Student: The target is a flavin reductase from a Bacteroidales bacterium. The site spans helices, strands and loops, mixing aromatic and polar side chains.

Target sequence: MIDFNTLFKTSYGLHIISSGDDKRRNGFISNTIFQVTAEPAQFAACVNKNNYTCEFIEKYGSFDVSALHQNTDSEIFGRFGNKSGRDFNKLEGITLKYCETGVPIIMNDSIAFIECEVVQKFDVGTHMIFIGELIQAEIIDDEKEDVKLSDLPEDWTCPMCGAEKEDFIEI

The starting design, an 81-residue helical minibinder: MKIPESLLEKGADPEDVKKAMELFDQLLEMYDNGDFDEEKIKSVAKELFIYASKLEEVYPDMFDDMMAAAALLFLKGLKGR

The predicted pose of the binder on its target:
């Protein structure tokens, strides 16, 4: 018998993965992001092949990972959890930022984001594993003010993945 | 509550979709109200998994989003104590 509490205890973070451009874009809620290498910093994203965002990551070759705040507004969860991006523009009305990769970066209720460029992908059956090289990372203040990488303490680590300050490229 | 048209076009059982969406909305309501009854949260999440799993074959993109959001709501509800 599978203990469903065990399944939830393997989740390490609350993220939105998004891809696309300023016209065609989508995102989904994920807990399957982790760092796989340090130099260069690379992150794995595990995405169901039939998830709409998978098409965008494949087409655009880049993705955003936005770490959600502890007190994320439930509208965010309802927007992503009760709707399909194929029927509903999930990012309409979301505060978006565009930086190095040109993919939409979700700012609502986010404490940090990273941008990745896909450098490898693996078809593992029902899912794709995308290996993304870190291109940009930014801490988002609780008041939604950007924090520059140069302003972070030397021992700072990314709250999403534990990456060290020196692994990031500031814009 | 609206059932997404792509679910209906793919032949999903509307009652299973409604049940999954109702269970997900219960988790959202518990989150909004600060209801941190661990056994109630576990019960709703377990039942949601049963009904949402029926959607996985027909609507894998919505299933993935619903389950990820539910898991994260569950985790945040427990941590918010």
């Amino acid at each position: 018998m599978i203990d469903f509490n065990t399944l939830f205890k393997t989740s390490y973070g609350l993220h939105i993965i998004s891809s696309g451009d300023d016209k065609r874009r989508n995102g989904f809620i994920s807990n399957t992001i982790f760092q796989v290498t340090a130099e260069p910093a690379q992150f794995a994203a595990c995405v169901n092949k039939n998830n709409y965002t998978c098409e965008f990551i494949e087409k655009y070759g880049s993705f955003d990972v936005s770490a959600l705040h502890q007190n994320t507004d439930s509208e965010i969860f309802g927007r992503f959890g009760n709707k399909s991006g194929r029927d509903f523009n999930k990012l309409e009305g979301i505060t978006l930022k565009y930086c190095e990769t040109g993919v939409p970066i979700i700012m609502n209720d986010s404490i940090a984001f990273i941008e990745c460029e896909v450098v490898q992908k693996f078809d593992v059956g029902t899912h794709m594993i995308f290996i993304g090289e870190l291109i940009q990372a930014e801490i988002i203040d609780d008041e939604k003010e950007d924090v520059k990488l140069s302003d972070l303490p030397e021992d700072w680590t990314c709250p999403m993945c534990g990456a060290e300050k020196e692994d990031f490229i500031e814009i | 509550m609206k059932i997404p048209e792509s679910l209906l076009e793919k032949g999903a059982d509307p009652e299973d979709v409604k049940k999954a969406m109702e269970l997900f909305d219960q988790l959202l309501e518990m989150y909004d109200n600060g209801d941190f009854d661990e056994e109630k949260i576990k019960s709703v999440a377990k039942e949601l998994f049963i009904y949402a799993s029926k959607l996985e074959e027909v609507y894998p993109d919505m299933f993935d989003d619903m389950m990820a959001a539910a898991a994260l709501l569950f985790l945040k509800g427990l941590k918010g104590r």

Tutor: The structures and outcomes here are model predictions, so experiments might show something different. Each mutant is compared with the parent, the best design so far. The starting design has no reliable placement on the target.

Student: What does L28->M + A68->M do?

Tutor: It is expected to hurt. With methionines in binder helices 2 and 4, the placement stays uncertain, so contacts cannot say why.

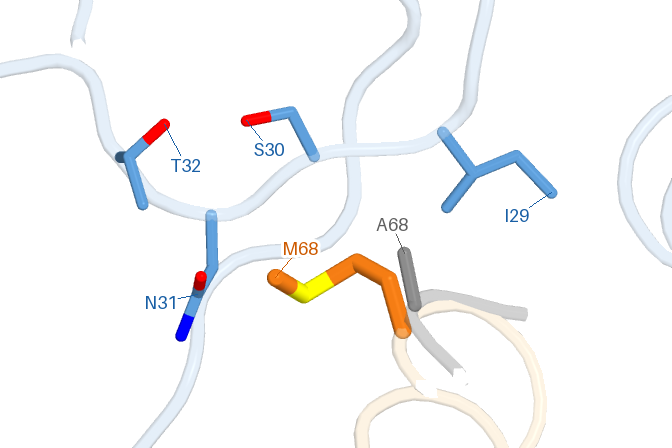
A68->M with target I29, S30 and N31, showing the old side chain in gray, the new in orange and the target's residues in blue. In every panel, a dashed line is a polar contact in that particular model; the discussion ignores those that don't recur across predictions.

Student: And L73->M + K76->R, in helix 4?

Tutor: It scores about level with the parent and is not kept. A defined pose does appear: binder M73 rests on target F77, while binder R76 lies against target L14, L68 and Q70 and hydrogen-bonds to the backbone of L68 and H69.

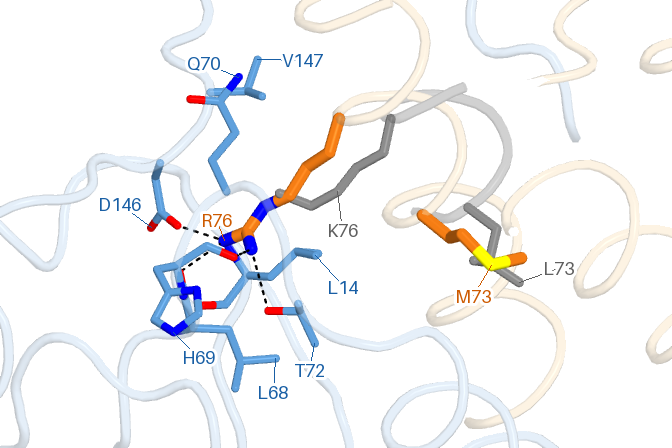
L73->M + K76->R with target L14, L68, H69 and Q70, the old binder overlaid on the new pose.

Student: What about D61->Q + D65->E?

Tutor: That comes out behind in the prediction. Helix 4 loses one acid and has another lengthened, but neither design docks clearly enough to explain the result.

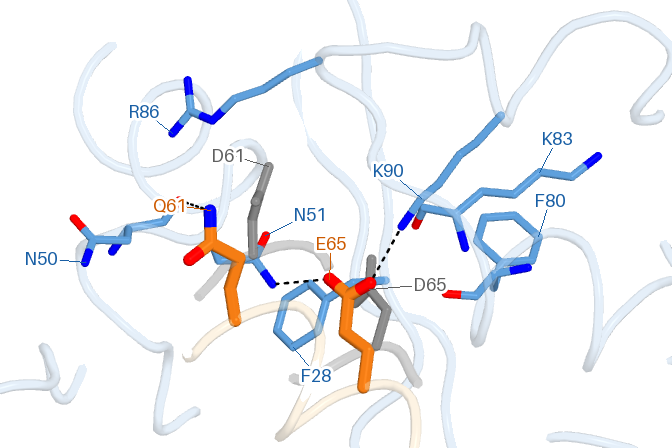
D61->Q + D65->E with target F28, N51, F80 and K90.

Student: How does A69->T + L72->F fare?

Tutor: It is predicted to bind better and becomes the parent. The binder now settles into place, with T69 of helix 4 against target F77, and binder F72 against target L14, Q70 and F77. An aromatic ring plausibly covers this largely hydrophobic patch better than leucine, though the threonine may contribute too.

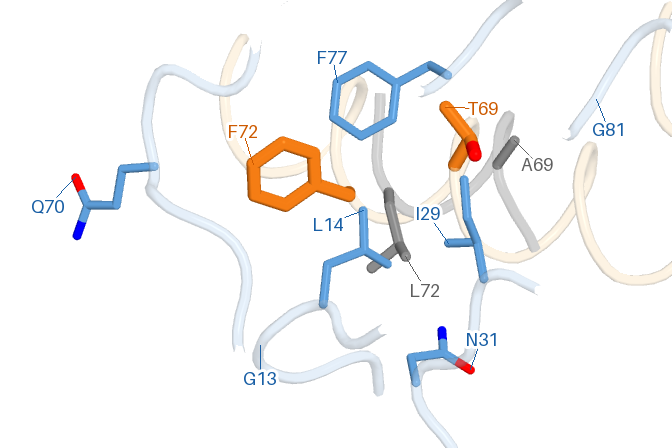
A69->T + L72->F with target L14, Q70 and F77.

Student: What happens with K10->Q + M62->W?

Tutor: The prediction hardly moves, so the parent stays. In helix 1, glutamine removes a positive charge near target R86. In helix 4, tryptophan hydrogen-bonds to target N82 and the G81 backbone, but gives up methionine's packing on target K83 and S84. Binder D64 also loses its bond to target N51, so gains and losses may cancel.

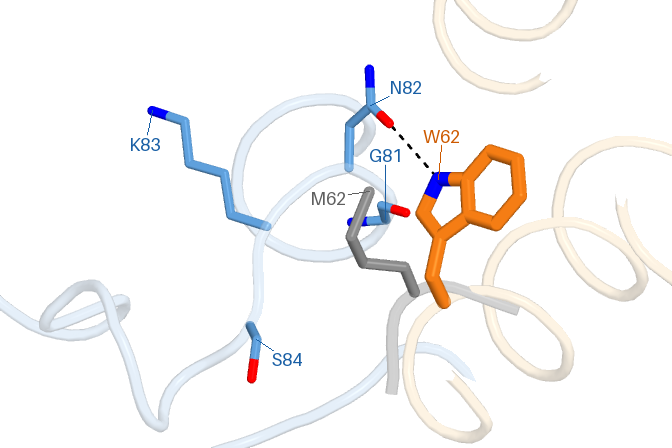
M62->W with target G81, N82, K83 and S84.

Student: And F24->S + A45->F?

Tutor: It scores far below the parent, and the docking becomes uncertain. Binder F24, in helix 2, covers target F77, G81 and N82, which a small polar serine probably cannot do. Binder A45, in helix 3, already touches target F8, so a ring there may crowd it.

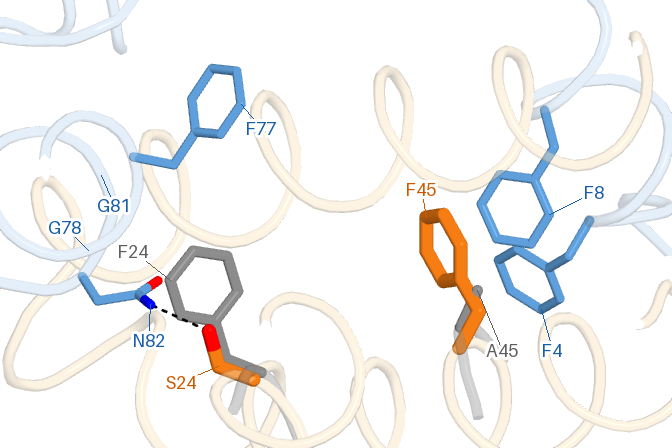
F24->S + A45->F with target F8, F77, G81 and N82.

Student: What does D64->P + D65->N do?

Tutor: It is less likely to bind, by the model, and has no clear placement. In the parent, binder D64 hydrogen-bonds to target N51, while binder D65 touches target F28 and F80, bonds to the I29 backbone and forms a salt bridge with K90. Proline may distort helix 4 as well as removing a bond, and asparagine lacks the charge.

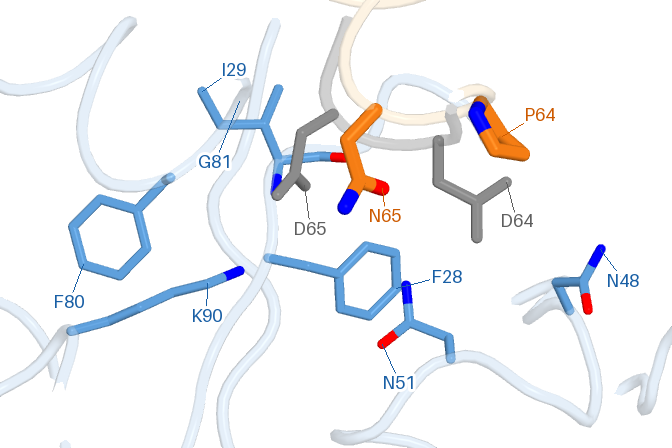
D64->P + D65->N with target F28, I29, N51 and K90.

Student: How about P4->N + Y31->L?

Tutor: This is expected to hurt badly. The parent's loop residue P4 sits against target D87 and F88, and its Y31, in helix 2, lies on target T72, S74 and F77 while bonding to the T72 backbone. Leucine has neither ring nor hydroxyl, which may partly explain why the mutant finds no settled pose.

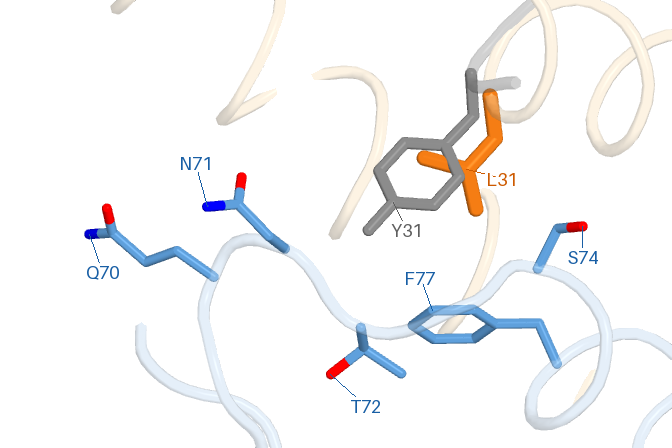
Y31->L with target T72, S74 and F77.

Student: And L28->F + F72->M?

Tutor: It comes out far behind in the prediction, with no dependable pose. Binder L28 and F72 both meet target F77 in the parent. Enlarging one while removing the other's ring probably spoils the fit around that residue.

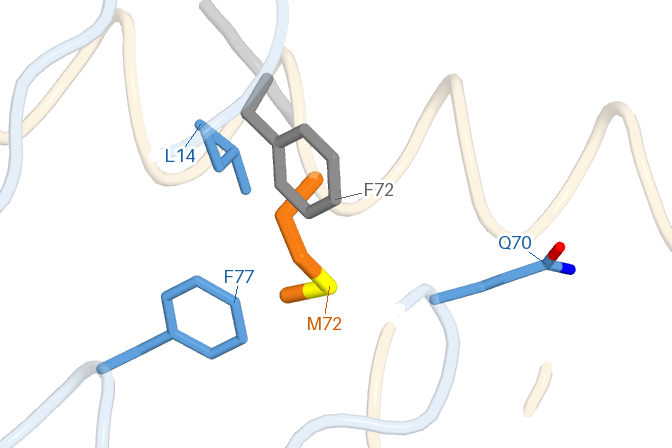
F72->M with target L14, Q70 and F77.

Student: What comes of Y31->M + D61->P?

Tutor: It is predicted to bind far worse, and its placement is unclear. Methionine cannot replace the tyrosine's bond to target T72, nor proline the aspartate's bond to target S84. Either loss could be responsible.

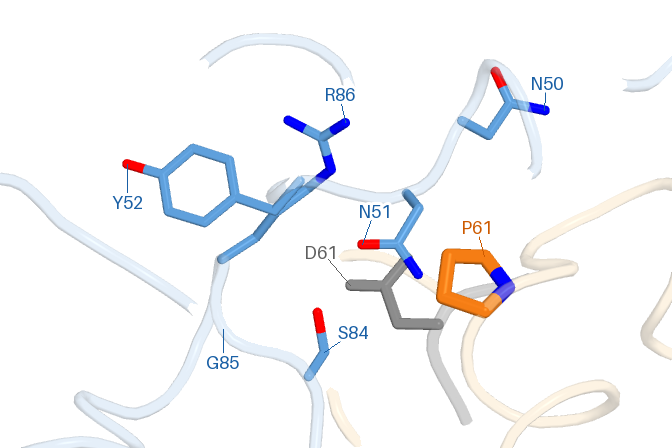
D61->P with target N51, S84 and G85.

Student: What about K76->Y + K79->R, late in helix 4?

Tutor: That scores below the parent and no longer docks reliably. Binder K76 hydrogen-bonds to the backbone of target Q70, whereas binder K79 has no lasting contact. Replacing the flexible lysine at 76 with a ring is therefore the likelier cause.

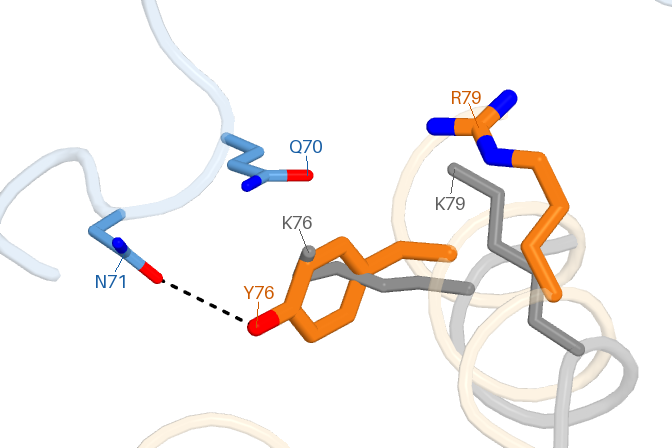
K76->Y + K79->R with target Q70 and N71.

Student: And D61->L + K76->N?

Tutor: By the model, it is far less likely to bind, and its pose is unresolved. Leucine's side chain cannot hydrogen-bond to target S84, and asparagine may be too short to reach target Q70.

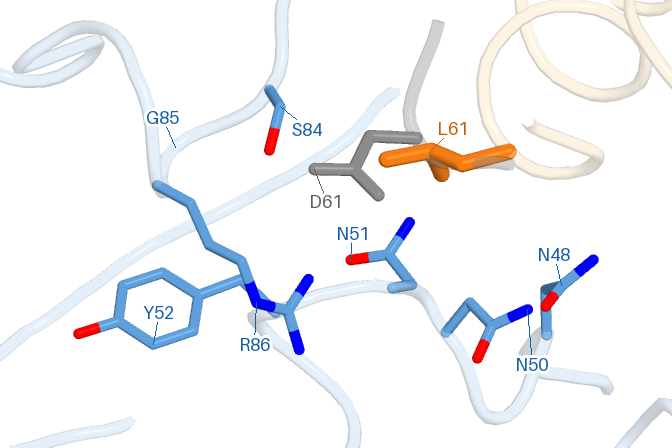
D61->L with target N51, S84 and R86.

Student: How does F49->E + D61->E do?

Tutor: It comes out about even in the prediction and is not carried forward. Binder E61 keeps the bond to target S84, adding bonds to N26 and the G85 backbone and a salt bridge with K90. In helix 3, however, binder F49's packing on target F4 is lost, possibly offsetting those gains.

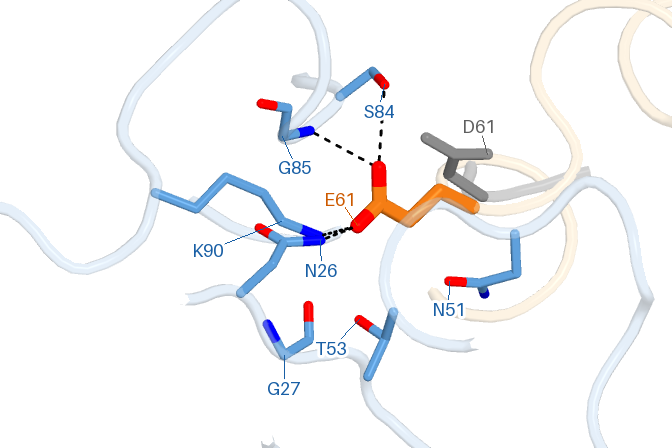
D61->E with target N26, S84, G85 and K90.

Student: What about P60->G + A71->E?

Tutor: It is expected to help, and both substitutions are kept. Binder A71 touches target F8, whereas E71 hydrogen-bonds to target N31. At the start of helix 4, glycine only grazes target N48 and N50, where proline packs, and binder D61 gains a bond to the backbone of target Y52. The new polar partner or a freer backbone could explain the gain.

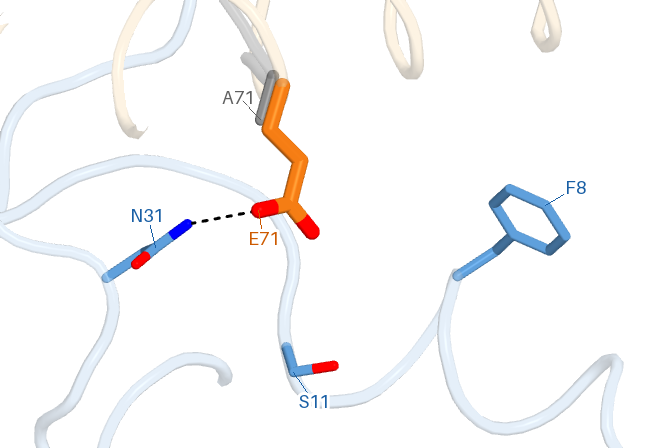
A71->E with target F8, S11 and N31.

Student: And D32->M + M62->L?

Tutor: This mutant is predicted to bind worse. Binder D32, in helix 2, hydrogen-bonds to target S74, which methionine merely brushes. Binder L62 keeps the packing on target N82, K83 and S84, so the lost bond is the more apparent explanation, though unproven.

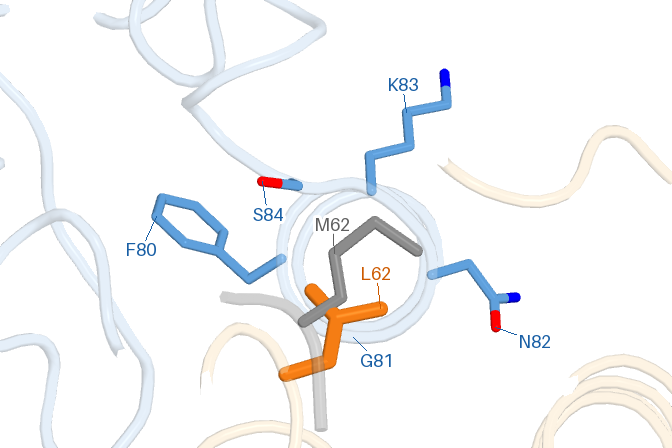
M62->L with target N82, K83 and S84.

Student: What does E57->K + G77->A do?

Tutor: It scores above the parent and replaces it. In helix 3, binder E57 scarcely reaches target N50, while K57 bonds to it through its own backbone. Binder E56 gains a bond to target N48. Neither residue at binder position 77 makes lasting contact, but alanine may steady helix 4, so the benefit could be indirect.

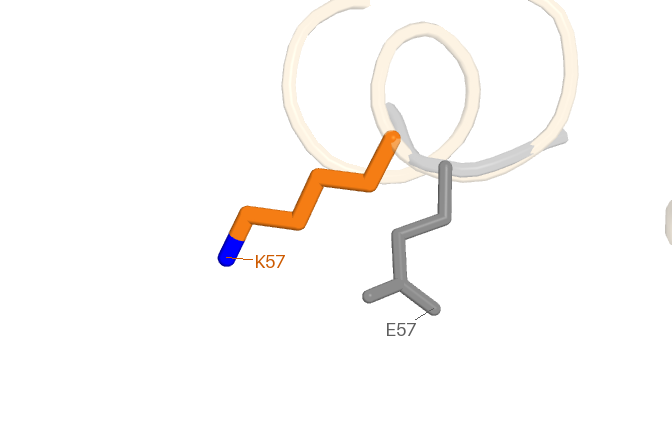
E57->K with the old binder overlaid on the new pose and no target residue near enough to draw.

Student: And D65->S + F74->Q?

Tutor: It comes out ahead in the prediction and is kept. Binder S65 retains aspartate's bond to the backbone of target I29 and adds one to the backbone of target F80, suggesting that a small hydroxyl suits this spot. Binder D61 gains a bond to target N26. Binder Q74 gives up phenylalanine's contact with target F8, and its share of the effect is unclear.

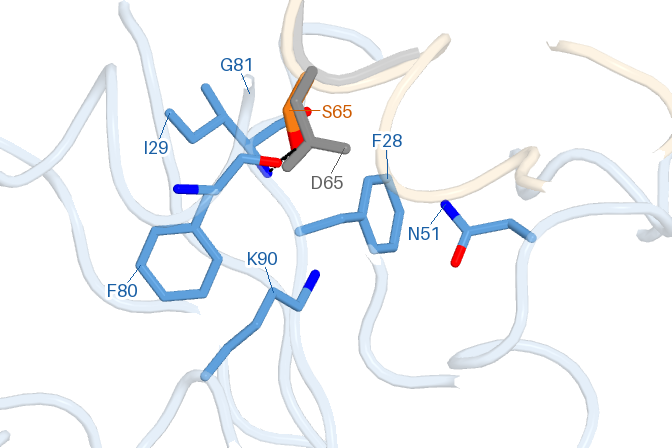
D65->S with target F28, I29 and F80.

Student: Which design is best overall?

Tutor: That one, which is predicted to bind far better than the start and has a confidently modelled interface. It carries E57->K + P60->G + D65->S + A69->T + A71->E + L72->F + F74->Q + G77->A.

Its sequence: MKIPESLLEKGADPEDVKKAMELFDQLLEMYDNGDFDEEKIKSVAKELFIYASKLEKVYGDMFDSMMATAEFLQLKALKGR

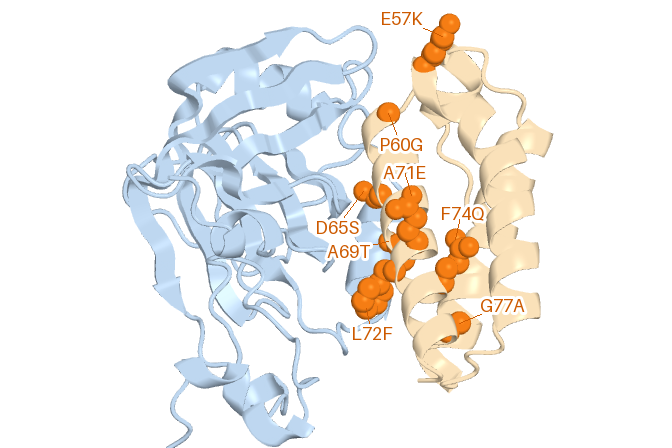
The final complex, with the target pale blue, the binder pale orange and side chains that differ from the start as orange spheres.

Student: So what does this target want from a binder?

Tutor: The substitutions come in pairs, so single-position lessons are inferences. The predictions favor surrounding target F77 with aromatic rings at binder positions 24, 31 and 72, supported by L28 and T69. At that patch's edge, binder Y31 and D32 hydrogen-bond to target T72 and S74.

For the polar region, they favor an acid at binder 61, facing target N26, S84 and K90, and aspartate at binder 64, facing target N48 and N51. They also favor binder G60 beside target N50, a small S65 against the backbone of target I29 and F80, and binder E71 reaching target N31.

On the binder, they argue against removing those aromatic rings, enlarging L28, putting proline at 61 or 64, or trading hydrogen-bonding side chains at 31, 32 and 61 for hydrophobic ones.